Designing a minibinder against a Bacillota family 1 glycosylhydrolase

The target is a family 1 glycosylhydrolase from Bacillota, a type of enzyme that cleaves glycosidic bonds. The sequence used may be just one domain of it.

Target sequence: MNKFPKDFFWGGSIAAHQCEGAWQEGGKGPGIMDYCTAGSYEVPRRFTKEHEEGTLYPTHEAIDFYHRYKEDIKLFAKMGFTALRISIDWSRIFPNGDDNQPNQEGLDYYKDVIQTLIEYNIEPIVTLFHFEMPIHLVRKYNSWLNREI

Starting binder, 94 residues: GLFNPSSSSISVRTFEVDTGDPDVKAKRTDIEIIDEEKGNAVLIRILTLERKTKDGWAILLLIQIAIRLKNDDGSFTYINIFLSYLFFIPDDLR

This is the structural model for those sequences.
């Protein structure tokens, strides 16, 4: 454990879709990962065009970091984290992806997450984009590639 | 080759956190592998955070793999790898 430099990064790396949940709250728009099913040992996870009745979508709740981040960050600190990489779910800030104005509630959430990390002496490392893309942009991008004007 | 079995040791330690909440469980397991002769070391930290959800349990698994390699000139190279996974276990018992 003390085989590493004093400034070595100790902690973890989380993606917004793996932890936040609250997939329809805080002014969030639909994102790609909201349509990702649970997998199993025998059946891989898949992306669906629509939400299917009776199908589990684990990112809808995840660990509810959106509501529980203060408690969770305290636990990370207790377990020896000195840094944490997080990603930003773009669909919380630009629900449609091409919005003229950001969703302030989404901005305030990420601001408070970062402030909480700093309060616990955990260095925040922020990634602006990692699979948390608004679904409207994905559909528009696919249309450009295939057959749209 | 990073570790010779004859000069290497392995230790495992688990740190379980009392969350005060039966719906939240958190622990960290450290696995340390050291080769004293080569000067190489690996520390693997495995963190689980489990939370009761509406329909089951969500489990966030965070893994850090920290590697120290001794270079020929006596200096060290460090590698830091992070992995994360989300699992869900439904309440329904078959």
């Amino acid at each position: 454990m003390n085989k590493f430099p004093k400034d070595f990064f100790w902690g973890g790396s989380i993606a917004a879709h793996q932890c936040e949940g609250a997939w329809q709250e805080g002014g969030k728009g639909p994102g790609i990962m909201d349509y990702c099913t649970a997998g199993s040992y025998e059946v891989p996870r898949r992306f669906t065009k629509e939400h299917e009745e009776g199908t589990l979508y684990p990112t809808h709740e995840a660990i509810d970091f959106y509501h529980r981040y203060k408690e969770d960050i305290k636990l990370f600190a207790k377990m020896g984290f000195t840094a944490l990489r997080i990603s930003i779910d773009w669909s919380r800030i630009f629900p449609n992806g091409d919005d003229n104005q950001p969703n302030q509630e989404g901005l305030d959430y990420y601001k408070d997450v970062i402030q909480t990390l700093i309060e616990y002496n955990i260095e925040p490392i922020v990634t602006l984009f990692h699979f948390e893309m608004p679904i409207h942009l994905v559909r528009k991008y696919n249309s450009w590639l295939n057959r749209e004007i | 080759g990073l570790f010779n079995p004859s000069s290497s040791s392995i230790s495992v330690r688990t740190f379980e956190v009392d969350t005060g909440d039966p719906d939240v469980k958190a622990k960290r397991t450290d696995i340390e592998i050291i080769d004293e002769e080569k000067g190489n070391a690996v520390l693997i930290r495995i963190l689980t955070l489990e939370r009761k959800t509406k329909d089951g349990w969500a489990i966030l698994l965070l893994i850090q793999i920290a590697i120290r390699l001794k270079n020929d000139d006596g200096s060290f190279t460090y590698i830091n790898i992070f992995l994360s996974y989300l699992f869900f276990i439904p309440d329904d018992l078959r």

The site covers the target's N-terminal segment through Q18, its residues from L56 to I63, and a helix running from R68 to M79. The binder meets it mainly with five strands. All structures and outcomes here come from computational prediction, not measurement. Each variant is made from the current lead, initially the starting binder, and compared with it. Substitutions always refer to the binder.

A41L, L49S and A58M together rank far worse. Binder L49 lies against target I63, D72 and F76, whereas the small, polar serine makes no lasting contact, probably leaving a hydrophobic gap. The new methionine trades target I63 for P58 and A62, and the new leucine reaches target F4.

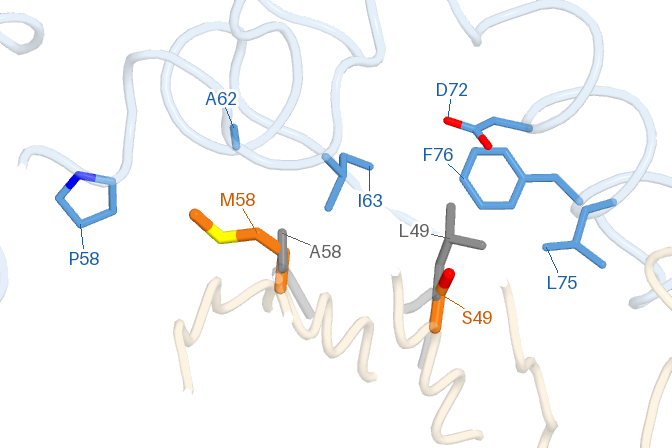
A58M and L49S near target I63, D72 and F76, with old side chains gray, new ones orange and target residues blue. In every panel, a dashed line is a polar contact in that particular model; the description keeps to bonds found in a majority of the models.

The calculation disfavors K27L, L43F and R68Q. On strand 3, phenylalanine at 43 touches target F4 but gives up leucine's contacts with M1 and W10, which may be a poor exchange. Glutamine at 68 loses target K3, while position 27 has little contact to lose.

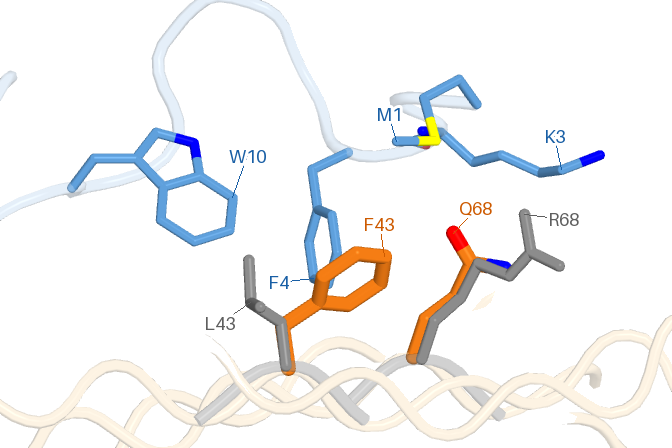
L43F and R68Q beside target M1, K3, F4 and W10.

A variant with R28L, Q64Y and R68W ranks far worse. No binding arrangement is predicted with confidence, so the new contacts are unknown. In the lead, binder R28 hydrogen-bonds to the backbone of target M79, and binder Q64 to that of target F9 and G11. Removing both side chains plausibly contributes.

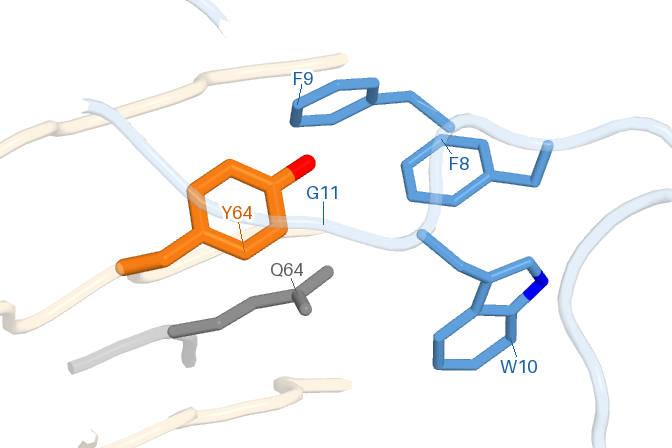
Q64Y with target F8, F9, W10 and G11.

K54R, A58D and Y85F are disfavored as a set. Positions 54 and 85 only graze the target beforehand. Aspartate at 58 puts a charge against the hydrophobic target I63, a likely cost, and binder R51 loses its hydrogen bond to that residue's backbone.

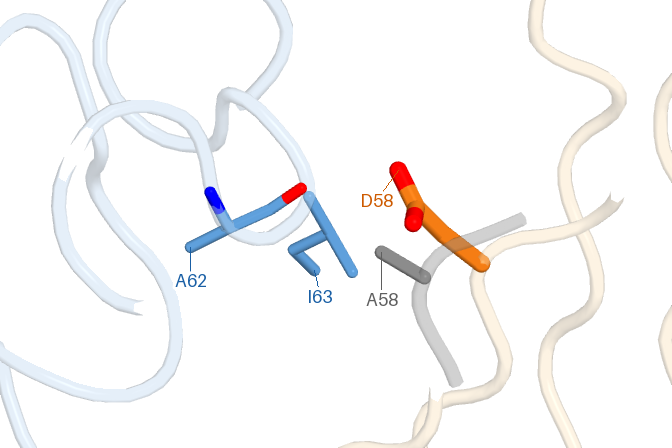
A58D next to target A62 and I63.

Combining A41E, R51E and N80K ranks far worse. Binder R51 forms salt bridges with target E71 and D72. Glutamate pairs with target R68 instead, but sits near the like charge of D72 and drops the bond to the I63 backbone. Lysine at 80 loses a hydrogen bond to target F9. A new one from position 41 to target K3 apparently cannot compensate.

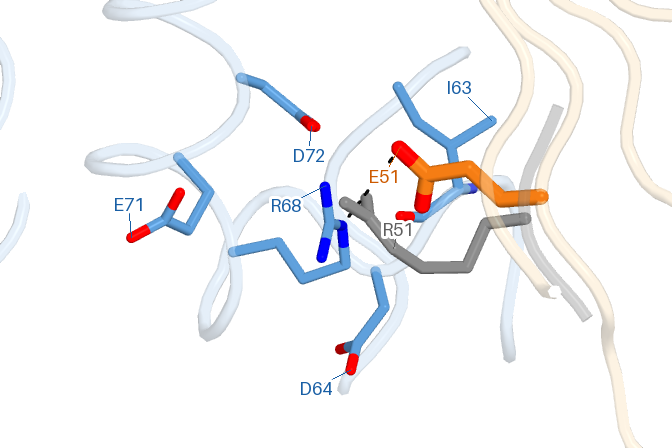
R51E among target I63, R68, E71 and D72.

The calculation strongly disfavors A26G, A58V and L60I. Glycine removes the methyl group resting on target M79. Both new strand 4 residues still touch target I63, but their branched shapes may crowd the area, since binder L49 loses target D72 and binder R51 loses its bridge to target E71.

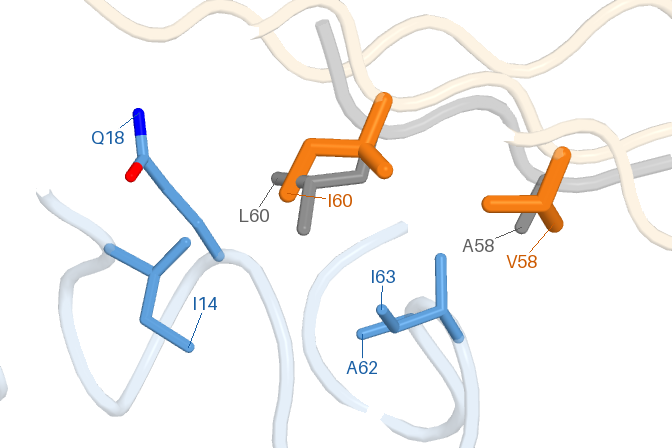
L60I and A58V near target I14, A62 and I63.

With A26I, Y78Q and L86R, the design ranks worse. Isoleucine at 26 adds target L75 and F76, but glutamine at 78 lacks the ring that lay against target F4. Arginine at 86 keeps target Q18, P58 and A62, though its charge may suit that partly nonpolar patch poorly.

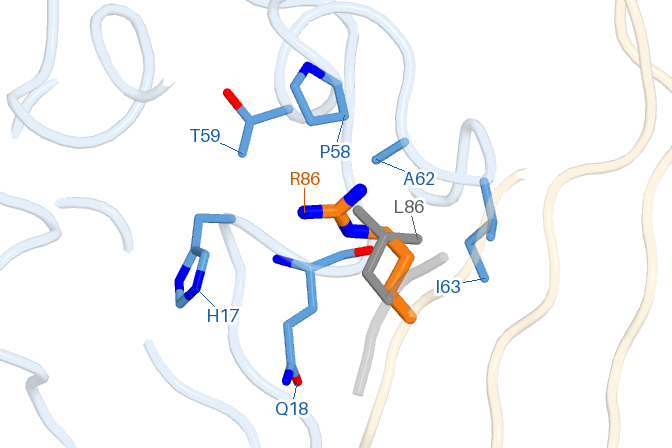
L86R facing target Q18, P58 and A62.

R51K, A66M and Y85R also rank worse. Lysine at 51 retains the bond to target I63 and the salt bridge to D72, but not the one to E71. Arginine's broader charged group seems better able to span both acids. The other two positions keep the same partners.

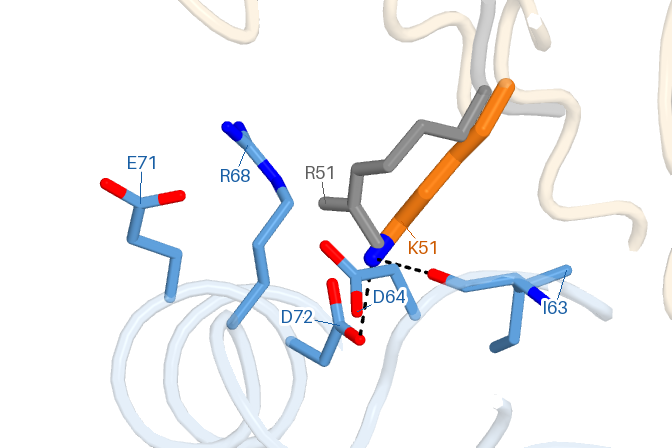
R51K with target I63, E71 and D72.

The set R45L, Y78H and L86I is strongly disfavored. Leucine at 45 still meets target W10, and histidine at 78 gains a hydrogen bond to the target K3 backbone. Isoleucine at 86, however, loses target P58 and A62, which may account for part of the drop.

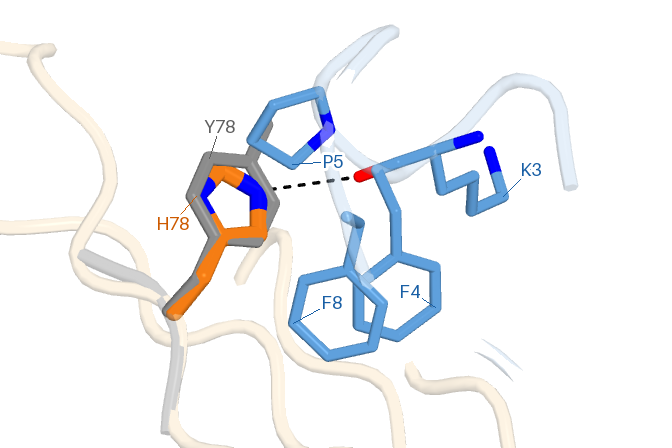
Y78H beside target K3, F4, P5 and F8.

Introducing R28W, L62F and I67L gives a design that ranks worse. Tryptophan stays against target M79 without arginine's hydrogen bond. Phenylalanine at 62 trades target F81 for G12, and nearby binder L47 loses target F76, suggesting that the ring disturbs this hydrophobic cluster. Position 67 remains peripheral.

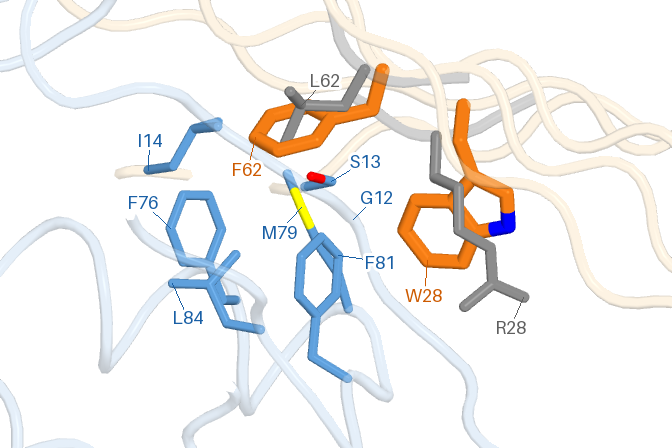
L62F and R28W near target G12, I14, F76, M79 and F81.

E16K, L47Y and L93D are favored by the calculation. Tyrosine at 47, on strand 3, loses target F76 but keeps M79 and F81, and adds a hydrogen bond to the G11 backbone. A ring with a polar tip suits a greasy patch beside exposed backbone. Positions 16 and 93 make no steady contact, so L47Y is the likeliest contributor, though it is not tested alone. This variant becomes the current lead.

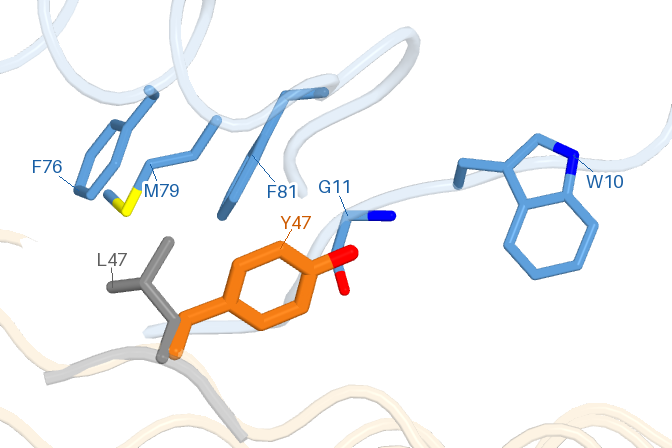
L47Y with target G11, F76, M79 and F81.

Against this lead, D21K, L49H and N80I rank worse. Lysine at 21 turns a repulsion from target E71 into a salt bridge, and histidine at 49 hydrogen-bonds to target D72. These gains are perhaps outweighed by position 49 losing target F76 and position 80 losing its bond to the target F9 backbone.

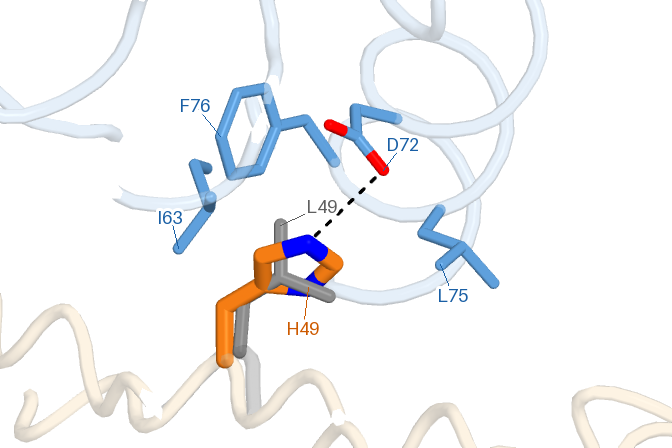
L49H beside target I63, D72 and F76.

The calculation disfavors R28E, A41I and N80M. Glutamate at 28 scarcely reaches target M79, and isoleucine at 41 adds target F4. Methionine at 80 touches target F8 and F9 but, like lysine and isoleucine before it, lacks asparagine's backbone bond, hinting that the amide matters.

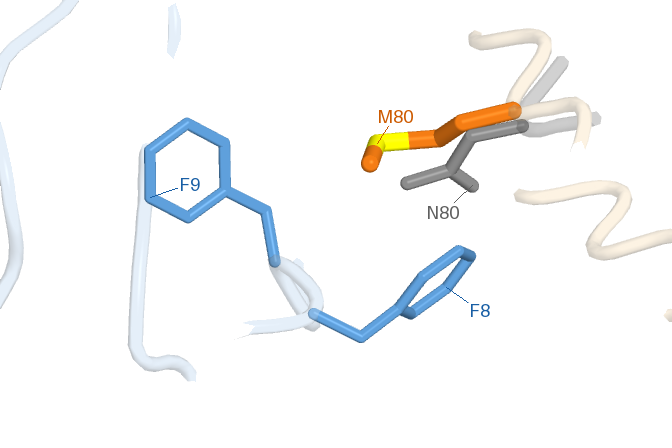
N80M against target F8 and F9.

D18E, E36D and R68E leave the ranking about the same. Positions 18 and 36 are marginal to the interface, and glutamate at 68 keeps target F4 while losing K3. The binder's arginine at 68 therefore appears dispensable.

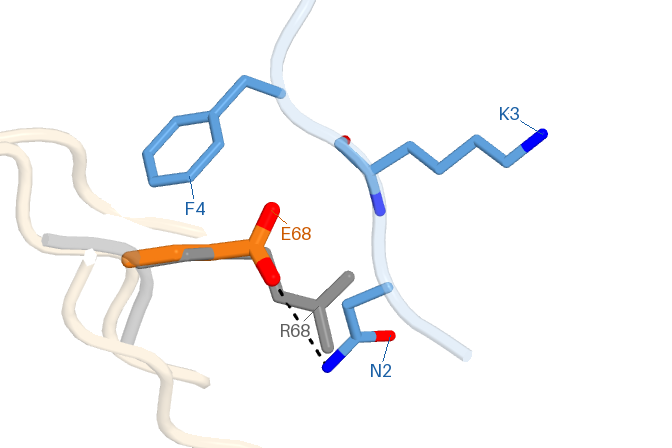
R68E near target K3 and F4.

A variant carrying R45A, Y47I and S84L ranks far worse. Alanine no longer reaches target W10, and isoleucine cannot make tyrosine's bond to target G11. Leucine at 84 adds nonpolar contacts but loses hydrogen bonds to target S13 and Q18. Any of these losses could contribute.

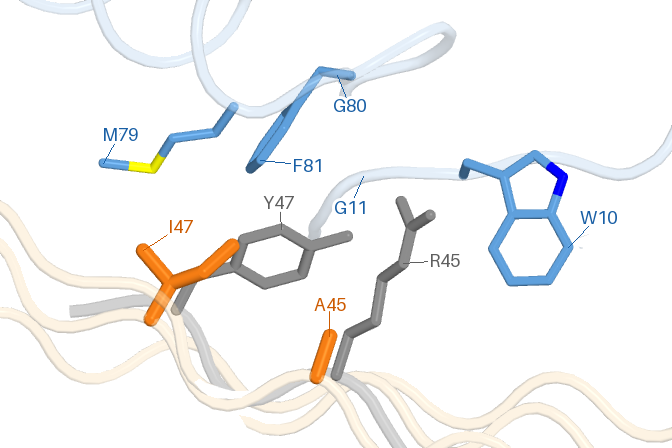
Y47I and R45A with target W10, G11, M79 and F81.

Q64N, R68W and F82Y are disfavored. The shorter asparagine keeps its bond to target G11 but loses F9 and W10, suggesting that glutamine's length is useful. Tyrosine at 82 picks up a bond to target F9 and tryptophan at 68 reaches target P5, while binder Y47 loses its bond to target G11.

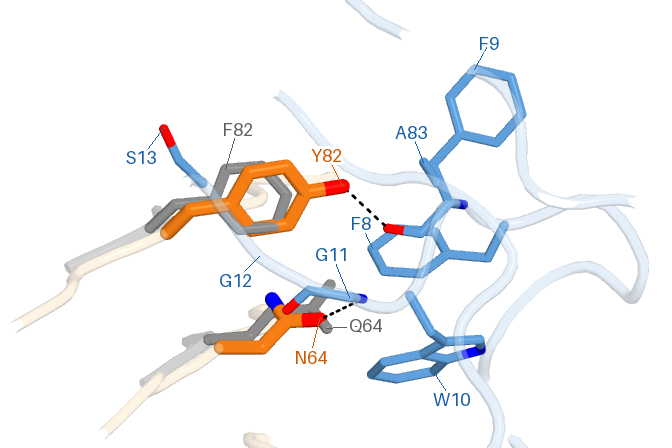
F82Y and Q64N along target F9, W10, G11, G12 and S13.

Together, I34D, A41F and L86F rank better. Aspartate on strand 2 turns a simple contact with target K3 into a salt bridge. Phenylalanine at 41 adds target F4, but so do the leucine, glutamate and isoleucine in disfavored variants, so that contact alone does not explain the gain. Phenylalanine at 86 keeps target Q18, P58 and A62, perhaps covering them more fully. All three substitutions are kept, with their separate effects unresolved.

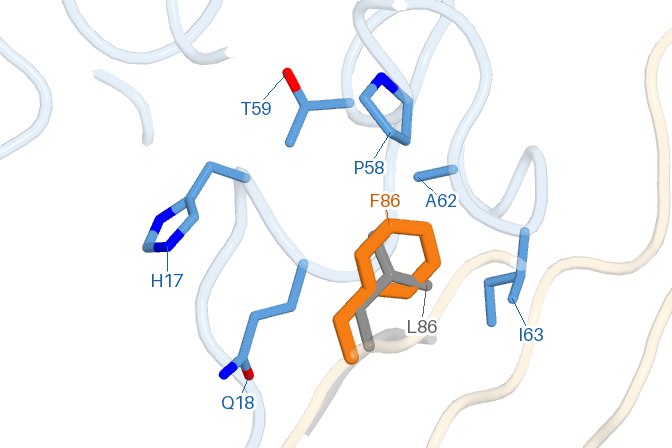
L86F facing target Q18, P58 and A62.

This variant is the best overall. It carries E16K, I34D, A41F, L47Y, L86F and L93D, ranks far better than the start, and has a confidently predicted interface.

Final binder: GLFNPSSSSISVRTFKVDTGDPDVKAKRTDIEIDDEEKGNFVLIRIYTLERKTKDGWAILLLIQIAIRLKNDDGSFTYINIFLSYFFFIPDDDR

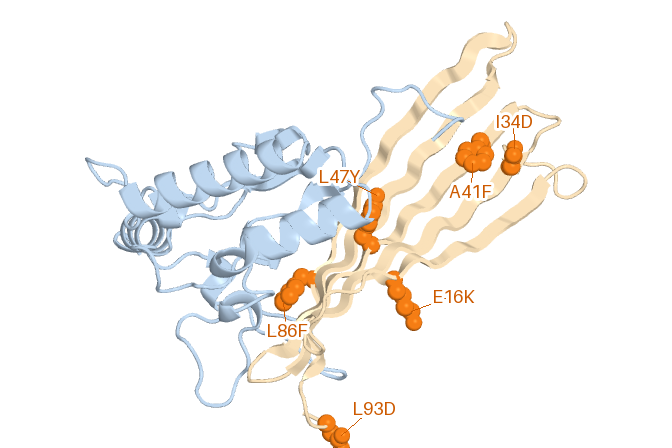
The final complex, with the target pale blue, the binder pale orange and side chains that differ from the start as orange spheres.

Although no substitution is tested alone, the predictions favor a binder that combines hydrophobic coverage with polar groups reaching the target's backbone. On the binder, that means leucine at 49 and 62 against target F76, and tyrosine at 47 against target M79 and F81, although its hydrogen bond is absent from the final model. Binder R28, Q64, N80 and S84 supply bonds to the backbone of target M79, F9, G11 and S13. The favored charges are arginine at 51 for target E71 and D72, and aspartate at 34 for target K3. Aromatic rings at 41 and 78 cover target F4, and one at 86 covers target P58 and A62.

The predictions weigh against enlarging binder A58, reversing the charge at 51, making 49 polar, stripping the contacts of 43 and 45 with target W10, or trading the backbone-bonding side chains for nonpolar bulk.